# Shaping a nanobody against a RelE family toxin

The target is a type II toxin-antitoxin system RelE family toxin from Burkholderiales, possibly a single domain of it. The binder is a nanobody, numbered sequentially along its chain.

Target: MTNQALKACKTLDAKQYRQVVSAILGLLTNPEPHDSQLMRGASRGERRLDVGEYRVIYAIAGETVEILVVGKRNGDEVYKIWERMS

Starting binder: QVQLQESGGGLVQAGGSLRLSCAASGILLNVLFVAWYRQTPGKQRERIAIIFSDGVTEYVDSVKGRFTISRDDAKNTMYLQMNSLIPEDTAVYYCNLATMTGRIIRPFWGRGTQVTVSS

Modelled complex:
């Protein structure tokens, strides 16, 4: 689980990878875009952002972004992964 | 510590060319992308070019066909070749990259270099 986000990113095809990286780049300059949402039960202000078929759970710390979970948008799978990390 | 330093800016007449350089000092591991932004007073920084880790490039429409982003890994340097410059290209240009260590993504920004295009 410690490297879930990195492993998930490696399974993306090249176009999906660039879409996810571009969305993350946007978070570096706008950490709370209109289409992001605060996670239910967040203790560190964790948010989610949907990027095409994928959901990214992240947290902001100063100028850095911590990518917690990357996974397909299907039901509550990404939420359950994040919940187990807490 | 990674530090970025832009150079190559200055005054140029419309129709002219400039090549911006961005030298990185320090150790760069797991670079996700390298990008150029520009900013005019009173506006937000605009990303105008990006090169991803797989080498694919993307440009905003206003510079497509005129600007080319590239990198020289041996020199740890990124470039922006700017051709057919117009007065609307006048701005401060910033280089930007981000590294990923574990799950932490950390951005680095240069201090910027002024480009002024006279009519």
């Amino acid at each position: 689980m410690t490297n879930q986000a990195l492993k998930a990113c490696k399974t993306l095809d090249a176009k999906q990878y660039r879409q996810v990286v571009s969305a993350i780049l946007g978070l570096l300059t706008n950490p709370e875009p209109h289409d992001s949402q605060l996670m239910r039960g967040a203790s560190r202000g964790e948010r989610r952002l949907d990027v095409g078929e994928y959901r990214v759970i992240y947290a902001i710390a100063g100028e850095t972004v911590e990518i917690l979970v990357v996974g397909k948008r299907n039901g509550d799978e990404v939420y359950k992964i994040w919940e187990r990390m807490s | 510590q990674v530090q970025l330093q832009e150079s190559g800016g200055g005054l140029v007449q419309a129709g002219g060319s400039l090549r911006l350089s961005c030298a990185a000092s320090g150790i760069l591991l797991n670079v996700l992308f390298v990008a150029w932004y520009r900013q005019t007073p009173g506006k937000q920084r605009e990303r105008i070019a990006i090169i991803f880790s797989d080498g694919v490039t993307e440009y905003v429409d206003s510079v497509k066909g005129r600007f080319t982003i590239s990198r020289d890994d041996a020199k740890n340097t990124m470039y922006l070749q700017m051709n057919s410059l117009i007065p609307e290209d006048t701005a401060v240009y910033y280089c930007n990259l981000a590294t990923m260590t574990g799950r932490i993504i950390r951005p680095f920004w240069g201090r910027g270099t002024q480009v002024t295009v006279s009519s």

The target's site combines a helical face, running from Y17 to T29, with a strand spanning T64 to L68. The binder's CDR2 loop sits near target R18, while CDR3 lies along the strand. All structures and binding effects here are computed estimates that would need experimental confirmation.

Every swap is in the binder, and each trial is compared with the baseline, the best design so far.

## The helical face and the neighbouring strand

Problem 1. Do the CDR2 swaps I50T and S53T weaken binding?

Solution. No, they are predicted to strengthen it, and both enter the baseline. Position 50 gives up a faint contact with target L25, and T53 only grazes target Y17, to which serine hydrogen-bonds. Binder Y37 gains packing on target T29, but the contacts do not clearly explain the improvement.

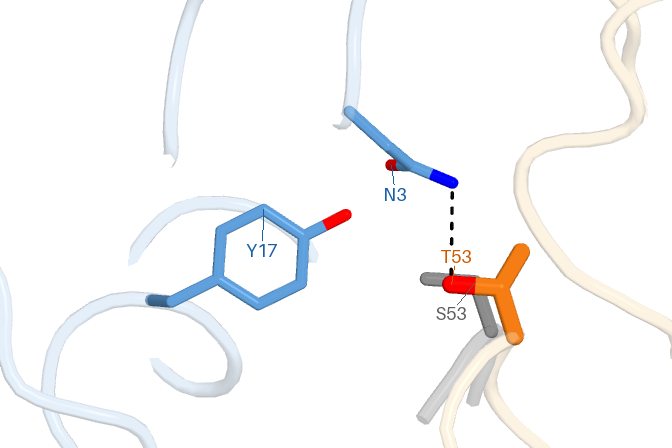
S53T beside target N3 and Y17, with the old side chain gray, the new one orange and target residues blue. Dashes in these pictures mark polar contacts in a single prediction; the text goes by what most predictions agree on, which may be fewer bonds.

Problem 2. Predict the effect of F33A in CDR1 and I104T in CDR3 on complex formation.

Solution. It is predicted to be favoured, and both swaps are kept. Alanine loses most of the phenylalanine's packing on target L25 and L28, while T104 keeps target T64 but leaves E66. Binder R47 gains a hydrogen bond to target S22, so removing bulk may let the surfaces settle together.

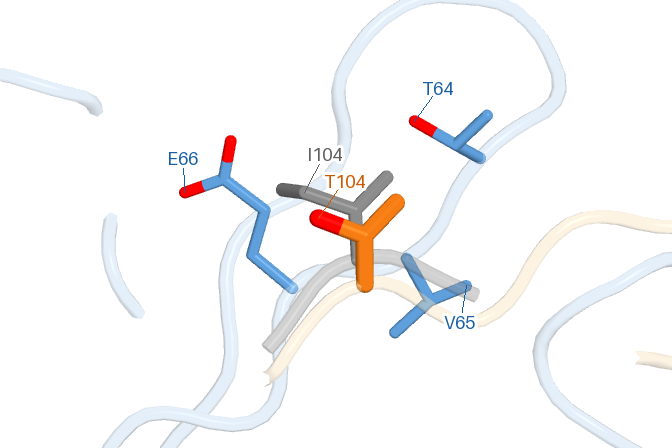
I104T with target T64, V65 and E66.

Problem 3. Is it true that V56P and R106N would leave binding unaffected?

Solution. No, predicted binding drops. Proline still packs on target R18, but the shorter N106 barely reaches target T64, which binder P107 now contacts. Lost reach or a constrained CDR2 backbone could be responsible.

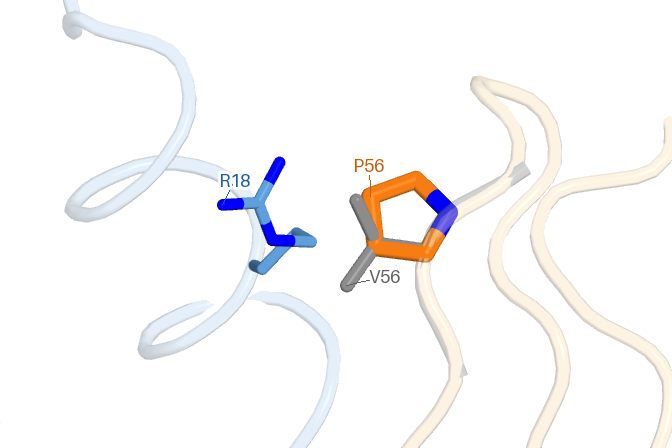
V56P beside target R18.

Problem 4. Would a variant with I105L and P107S outcompete the baseline?

Solution. No, it is predicted to lose by a wide margin. Leucine keeps the backbone hydrogen bond to target V65 but trades packing on target I67 for L28. Serine keeps target L28 and loses E63. Isoleucine's branching near the backbone and proline's ring both restrict motion, so the pair may loosen CDR3.

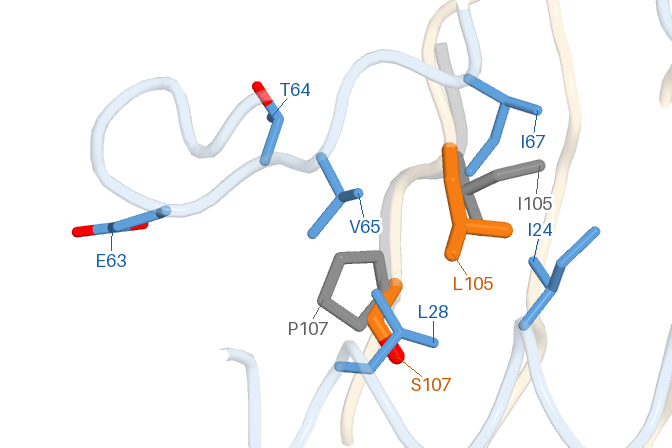
I105L and P107S with target I24, L28, E63, V65 and I67.

Problem 5. Pick the word for binding with L32Y and R106L: stronger or weaker?

Solution. Neither; it is modelled as about equal, so the baseline stays. Y32 loses leucine's light contacts with target Y17 and V21. The pose shifts, and L106 moves from packing on target T64 to L28, V65 and I67, adding backbone hydrogen bonds. Binder R103 loses its backbone bond to target I67, so gains and losses may cancel.

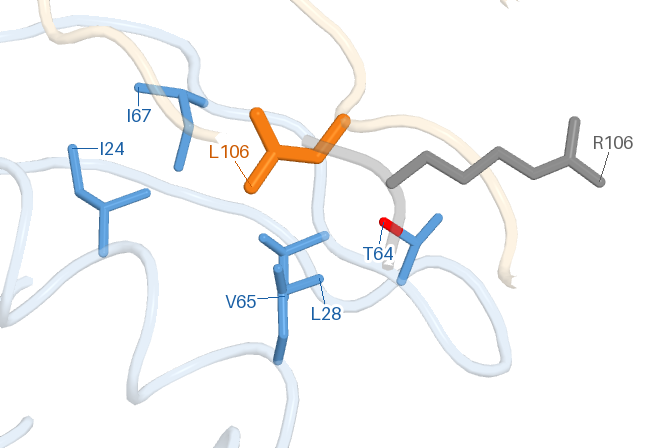
R106L with target L28, T64, V65 and I67.

## Around target R18 and the strand edge

Problem 6. Weaker or stronger: the binder with F52Y and R103Q?

Solution. Weaker, by prediction. Tyrosine packs on target R18 and V21 as phenylalanine does. Glutamine keeps the backbone bond to target I67 and hydrogen-bonds to E66, but loses L68. Either the added hydroxyl or the loss of arginine's length and charge could be costly.

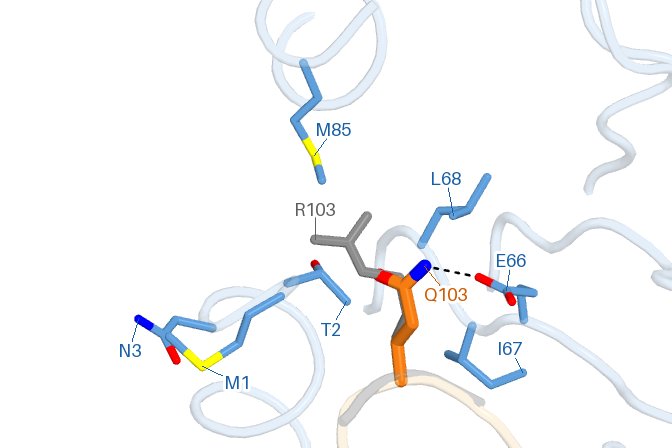
R103Q near target E66, I67 and L68.

Problem 7. Do F52L and T104V weaken binding?

Solution. No, predicted binding looks unaffected, and neither is kept. Leucine holds target R18 but loses V21, while valine adds target E66 to threonine's contact with T64. Binder R47 loses its bond to target S22. These modest changes may offset each other.

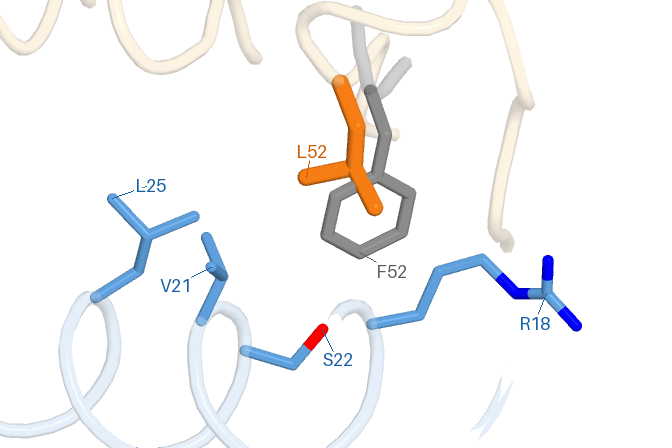
F52L with target R18, V21, S22 and L25.

Problem 8. Predict the effect of I105R and P107L on complex formation.

Solution. It is predicted to be strongly disfavoured. Arginine gives up isoleucine's packing on target I24, V65 and I67 and its backbone bond to V65. L107 leaves target L28 and merely brushes E63, and the pose shifts. A charged side chain probably suits this nonpolar patch poorly.

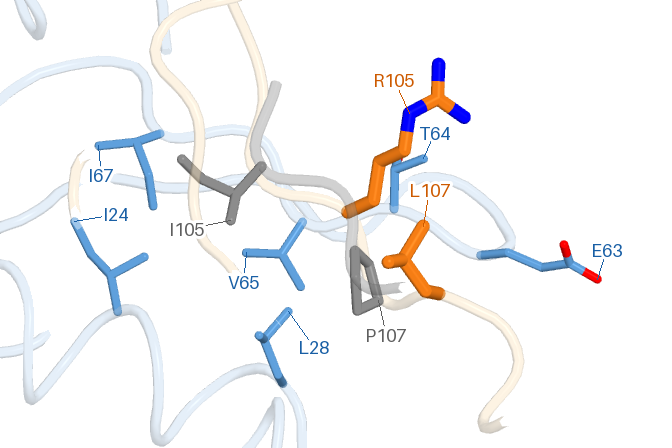
I105R and P107L with target I24, L28, E63, V65 and I67.

Problem 9. Is it true that F52D and R103V would leave binding unaffected?

Solution. No, predicted binding falls sharply. Aspartate loses the ring's packing on target R18 and V21, and binder D54 loses its salt bridge to R18. V103 keeps its backbone bond but exchanges target L68 for T2 and E66. An extra acid near R18 appears to be no substitute for nonpolar contact.

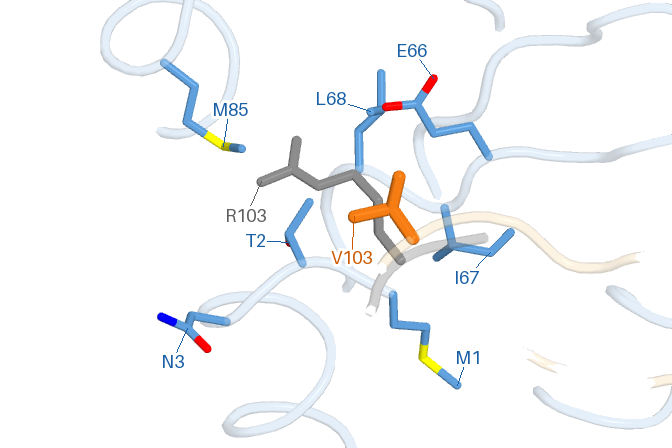
R103V near target T2, E66, I67 and L68.

Problem 10. Would a variant with D54E and I105N outcompete the baseline?

Solution. No, it is predicted to fall far behind. No reliable pose emerges, so its contacts are unknown. Glutamate lengthens the acid that pairs with target R18, while asparagine puts a polar amide where isoleucine meets target I24, V65 and I67, plausibly the greater disturbance.

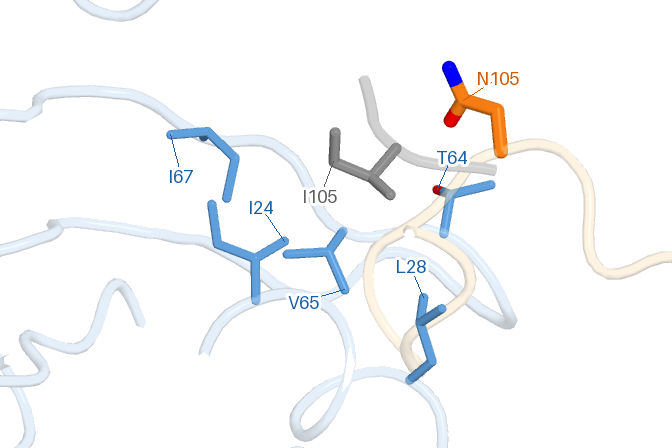
I105N laid onto the baseline's pose, with target I24, V65 and I67.

## The nonpolar patch between helices and strand

Problem 11. Pick the word for binding with M100W and I105V: stronger or weaker?

Solution. Stronger, as modelled, and both join the baseline. Methionine packs only on target L6, whereas tryptophan spreads across A5, L6, C9, I24 and I67. Valine keeps target I24 and the backbone bond to V65, trading packing on V65 and I67 for L28. The broad ring and smaller valine may share the space well, though their contributions cannot be separated.

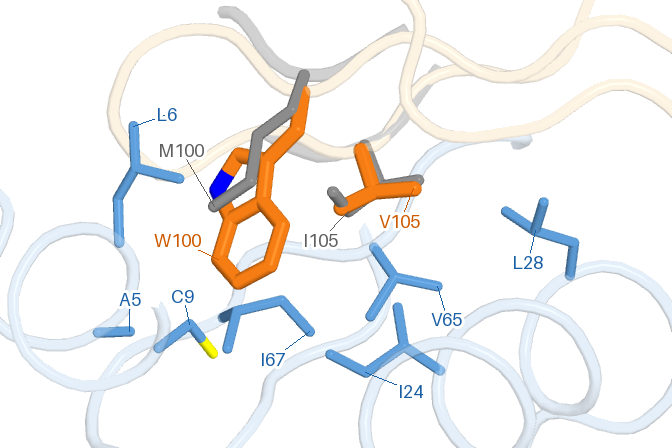
M100W and I105V with target A5, L6, C9, I24, L28, V65 and I67.

Problem 12. Weaker or stronger: the binder with L32S and V105W?

Solution. Much weaker, by prediction. Serine loses leucine's packing on target V21. W105 reaches target V21, I24 and I67, and its backbone bond moves from V65 to I67. Binder W100 loses target L6, C9 and I24, suggesting that the two large rings compete for room.

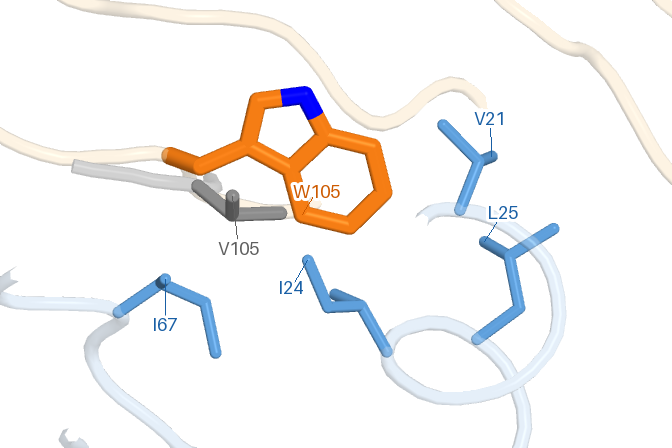
V105W with target V21, I24, L25 and I67, the old binder laid onto the new pose.

Problem 13. Do R103E and V105D weaken binding?

Solution. Yes, severely in the prediction. Both positions lose steady contact, including their backbone bonds to target I67 and V65. The pose shifts, and binder W100 leaves target A5, L6 and C9. Repulsion from target E66 and the cost of burying an acid are both plausible causes.

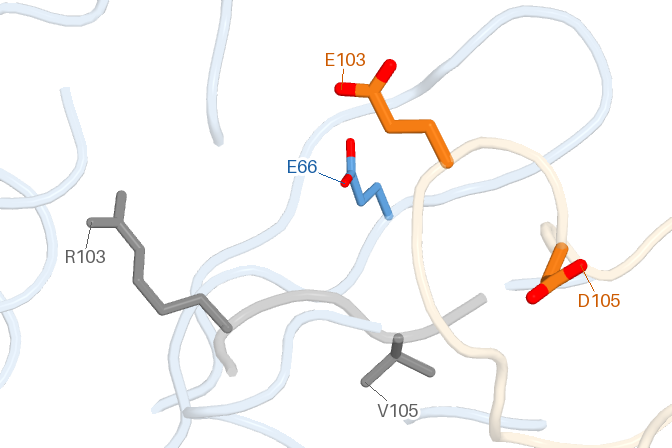
R103E and V105D with target E66, the old binder laid onto the new pose.

Problem 14. Predict the effect of F52W and V105F on complex formation.

Solution. It is predicted to be heavily disfavoured, with no dependable pose. Both swaps add bulk, one where phenylalanine meets target R18 and V21, the other where valine meets target I24 and L28. Crowding is a reasonable guess, but no contacts confirm it.

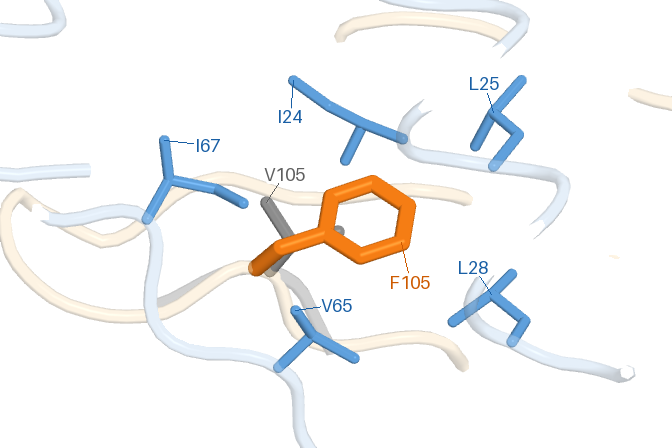
V105F with target I24, L25, L28, V65 and I67.

## CDR1, CDR2 and the strand contacts

Problem 15. Is it true that D54G and R103L would leave binding unaffected?

Solution. No, predicted binding drops steeply. Glycine removes the salt bridge to target R18. Leucine keeps the backbone bond to target I67 and adds contacts with M1, T2 and E66, but loses L68. The new contacts apparently cannot make up for removing these two charged side chains.

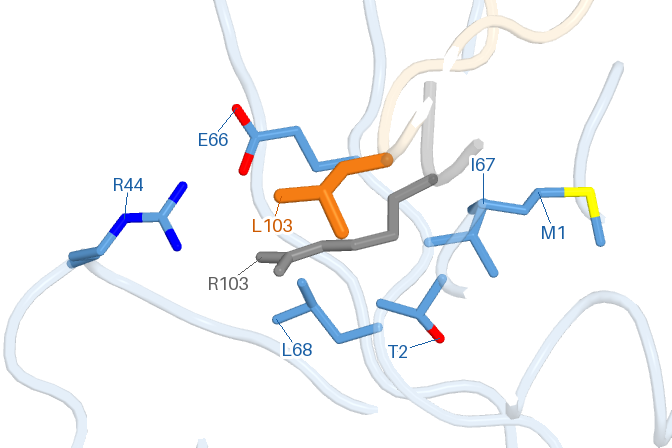
L103 replacing R103 near target M1, T2, E66, I67 and L68.

Problem 16. Would a variant with L32P and V56E outcompete the baseline?

Solution. No, it is expected to lose. Proline keeps target V21 and adds Y17, while glutamate packs on target R18 as valine does, forming no salt bridge. Binder W100 loses target A5 and L6, and binder R47 loses target L25, so the cost may lie away from the swaps.

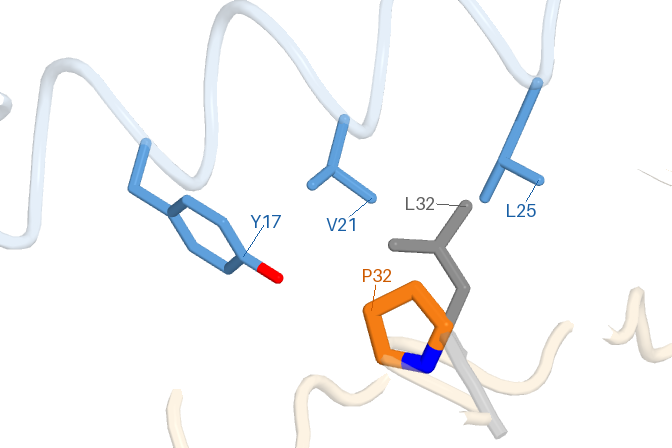
L32P with target Y17, V21 and L25.

Problem 17. Pick the word for binding with F52L and V105P: stronger or weaker?

Solution. Far weaker, as computed, and no pose can be trusted. Proline lacks the backbone NH available to valine for pairing with target V65. Because F52L is tolerated alongside T104V in trial 7, proline is the likelier cause.

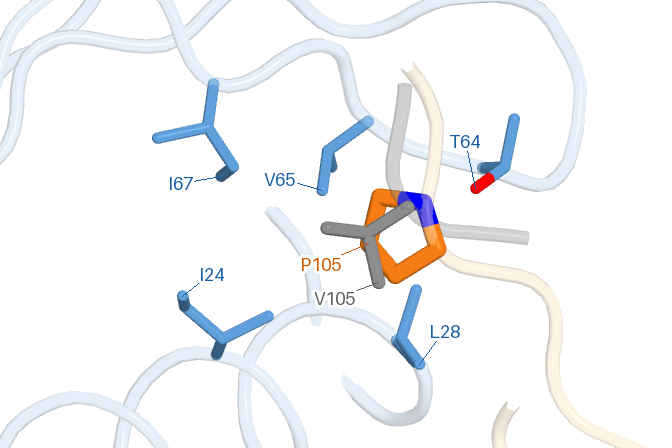
V105P with target I24, L28, T64, V65 and I67.

Problem 18. Weaker or stronger: the binder with L32Y and F52Y?

Solution. Weaker, by prediction. Y32 loses target V21, while Y52 retains target R18 and V21. Binder V105 loses target L28, and binder P107 loses target T64. Both trials containing F52Y fare worse, hinting that its hydroxyl is unwelcome, though neither isolates it.

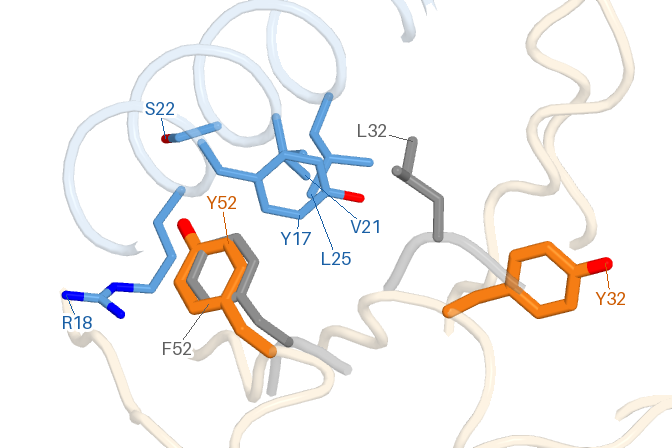
L32Y and F52Y with target Y17, R18, V21, S22 and L25.

## What the target wants from a binder

The best design comes from trial 11 and carries F33A, I50T, S53T, M100W, I104T and I105V. It is predicted to bind far better than the start, with a confidently modelled interface.

Final binder: QVQLQESGGGLVQAGGSLRLSCAASGILLNVLAVAWYRQTPGKQRERIATIFTDGVTEYVDSVKGRFTISRDDAKNTMYLQMNSLIPEDTAVYYCNLATWTGRTVRPFWGRGTQVTVSS

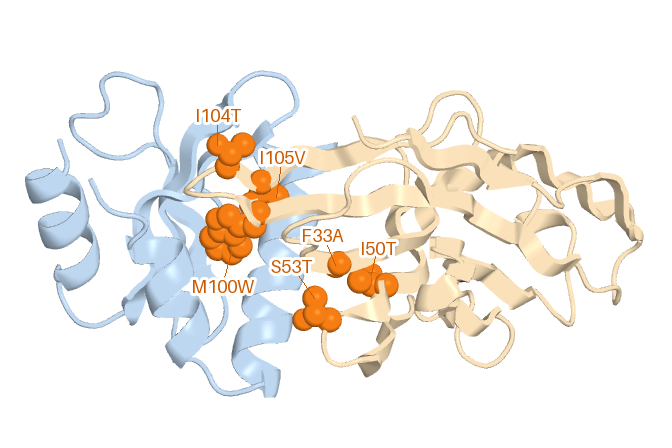
The final complex, with the target pale blue, the binder pale orange and side chains that differ from the start as orange spheres.

Since swaps come in pairs, single-position preferences are inferences. The predictions favour a CDR3 that pairs with the target's strand, through backbone bonds from binder 103 to I67 and binder 105 to V65. They favour a broad aromatic at 100, covering target A5, L6, C9, I24 and I67, and compact, branched valine or isoleucine at 105. Arginine at 103 and proline at 107 are worth keeping, since every variant replacing either fares worse.

On the helical face, the predictions favour nonpolar phenylalanine at binder 52, with leucine possibly tolerated, and D54 and V56 against target R18. Binder L32 covers target V21, a small residue suffices at 33, and framework Y37, R47 and W109 meet target S22, L25 and T29.

Above all, the predictions discourage charge, polar groups, large rings or proline at 105, and added polarity or bulk at 52.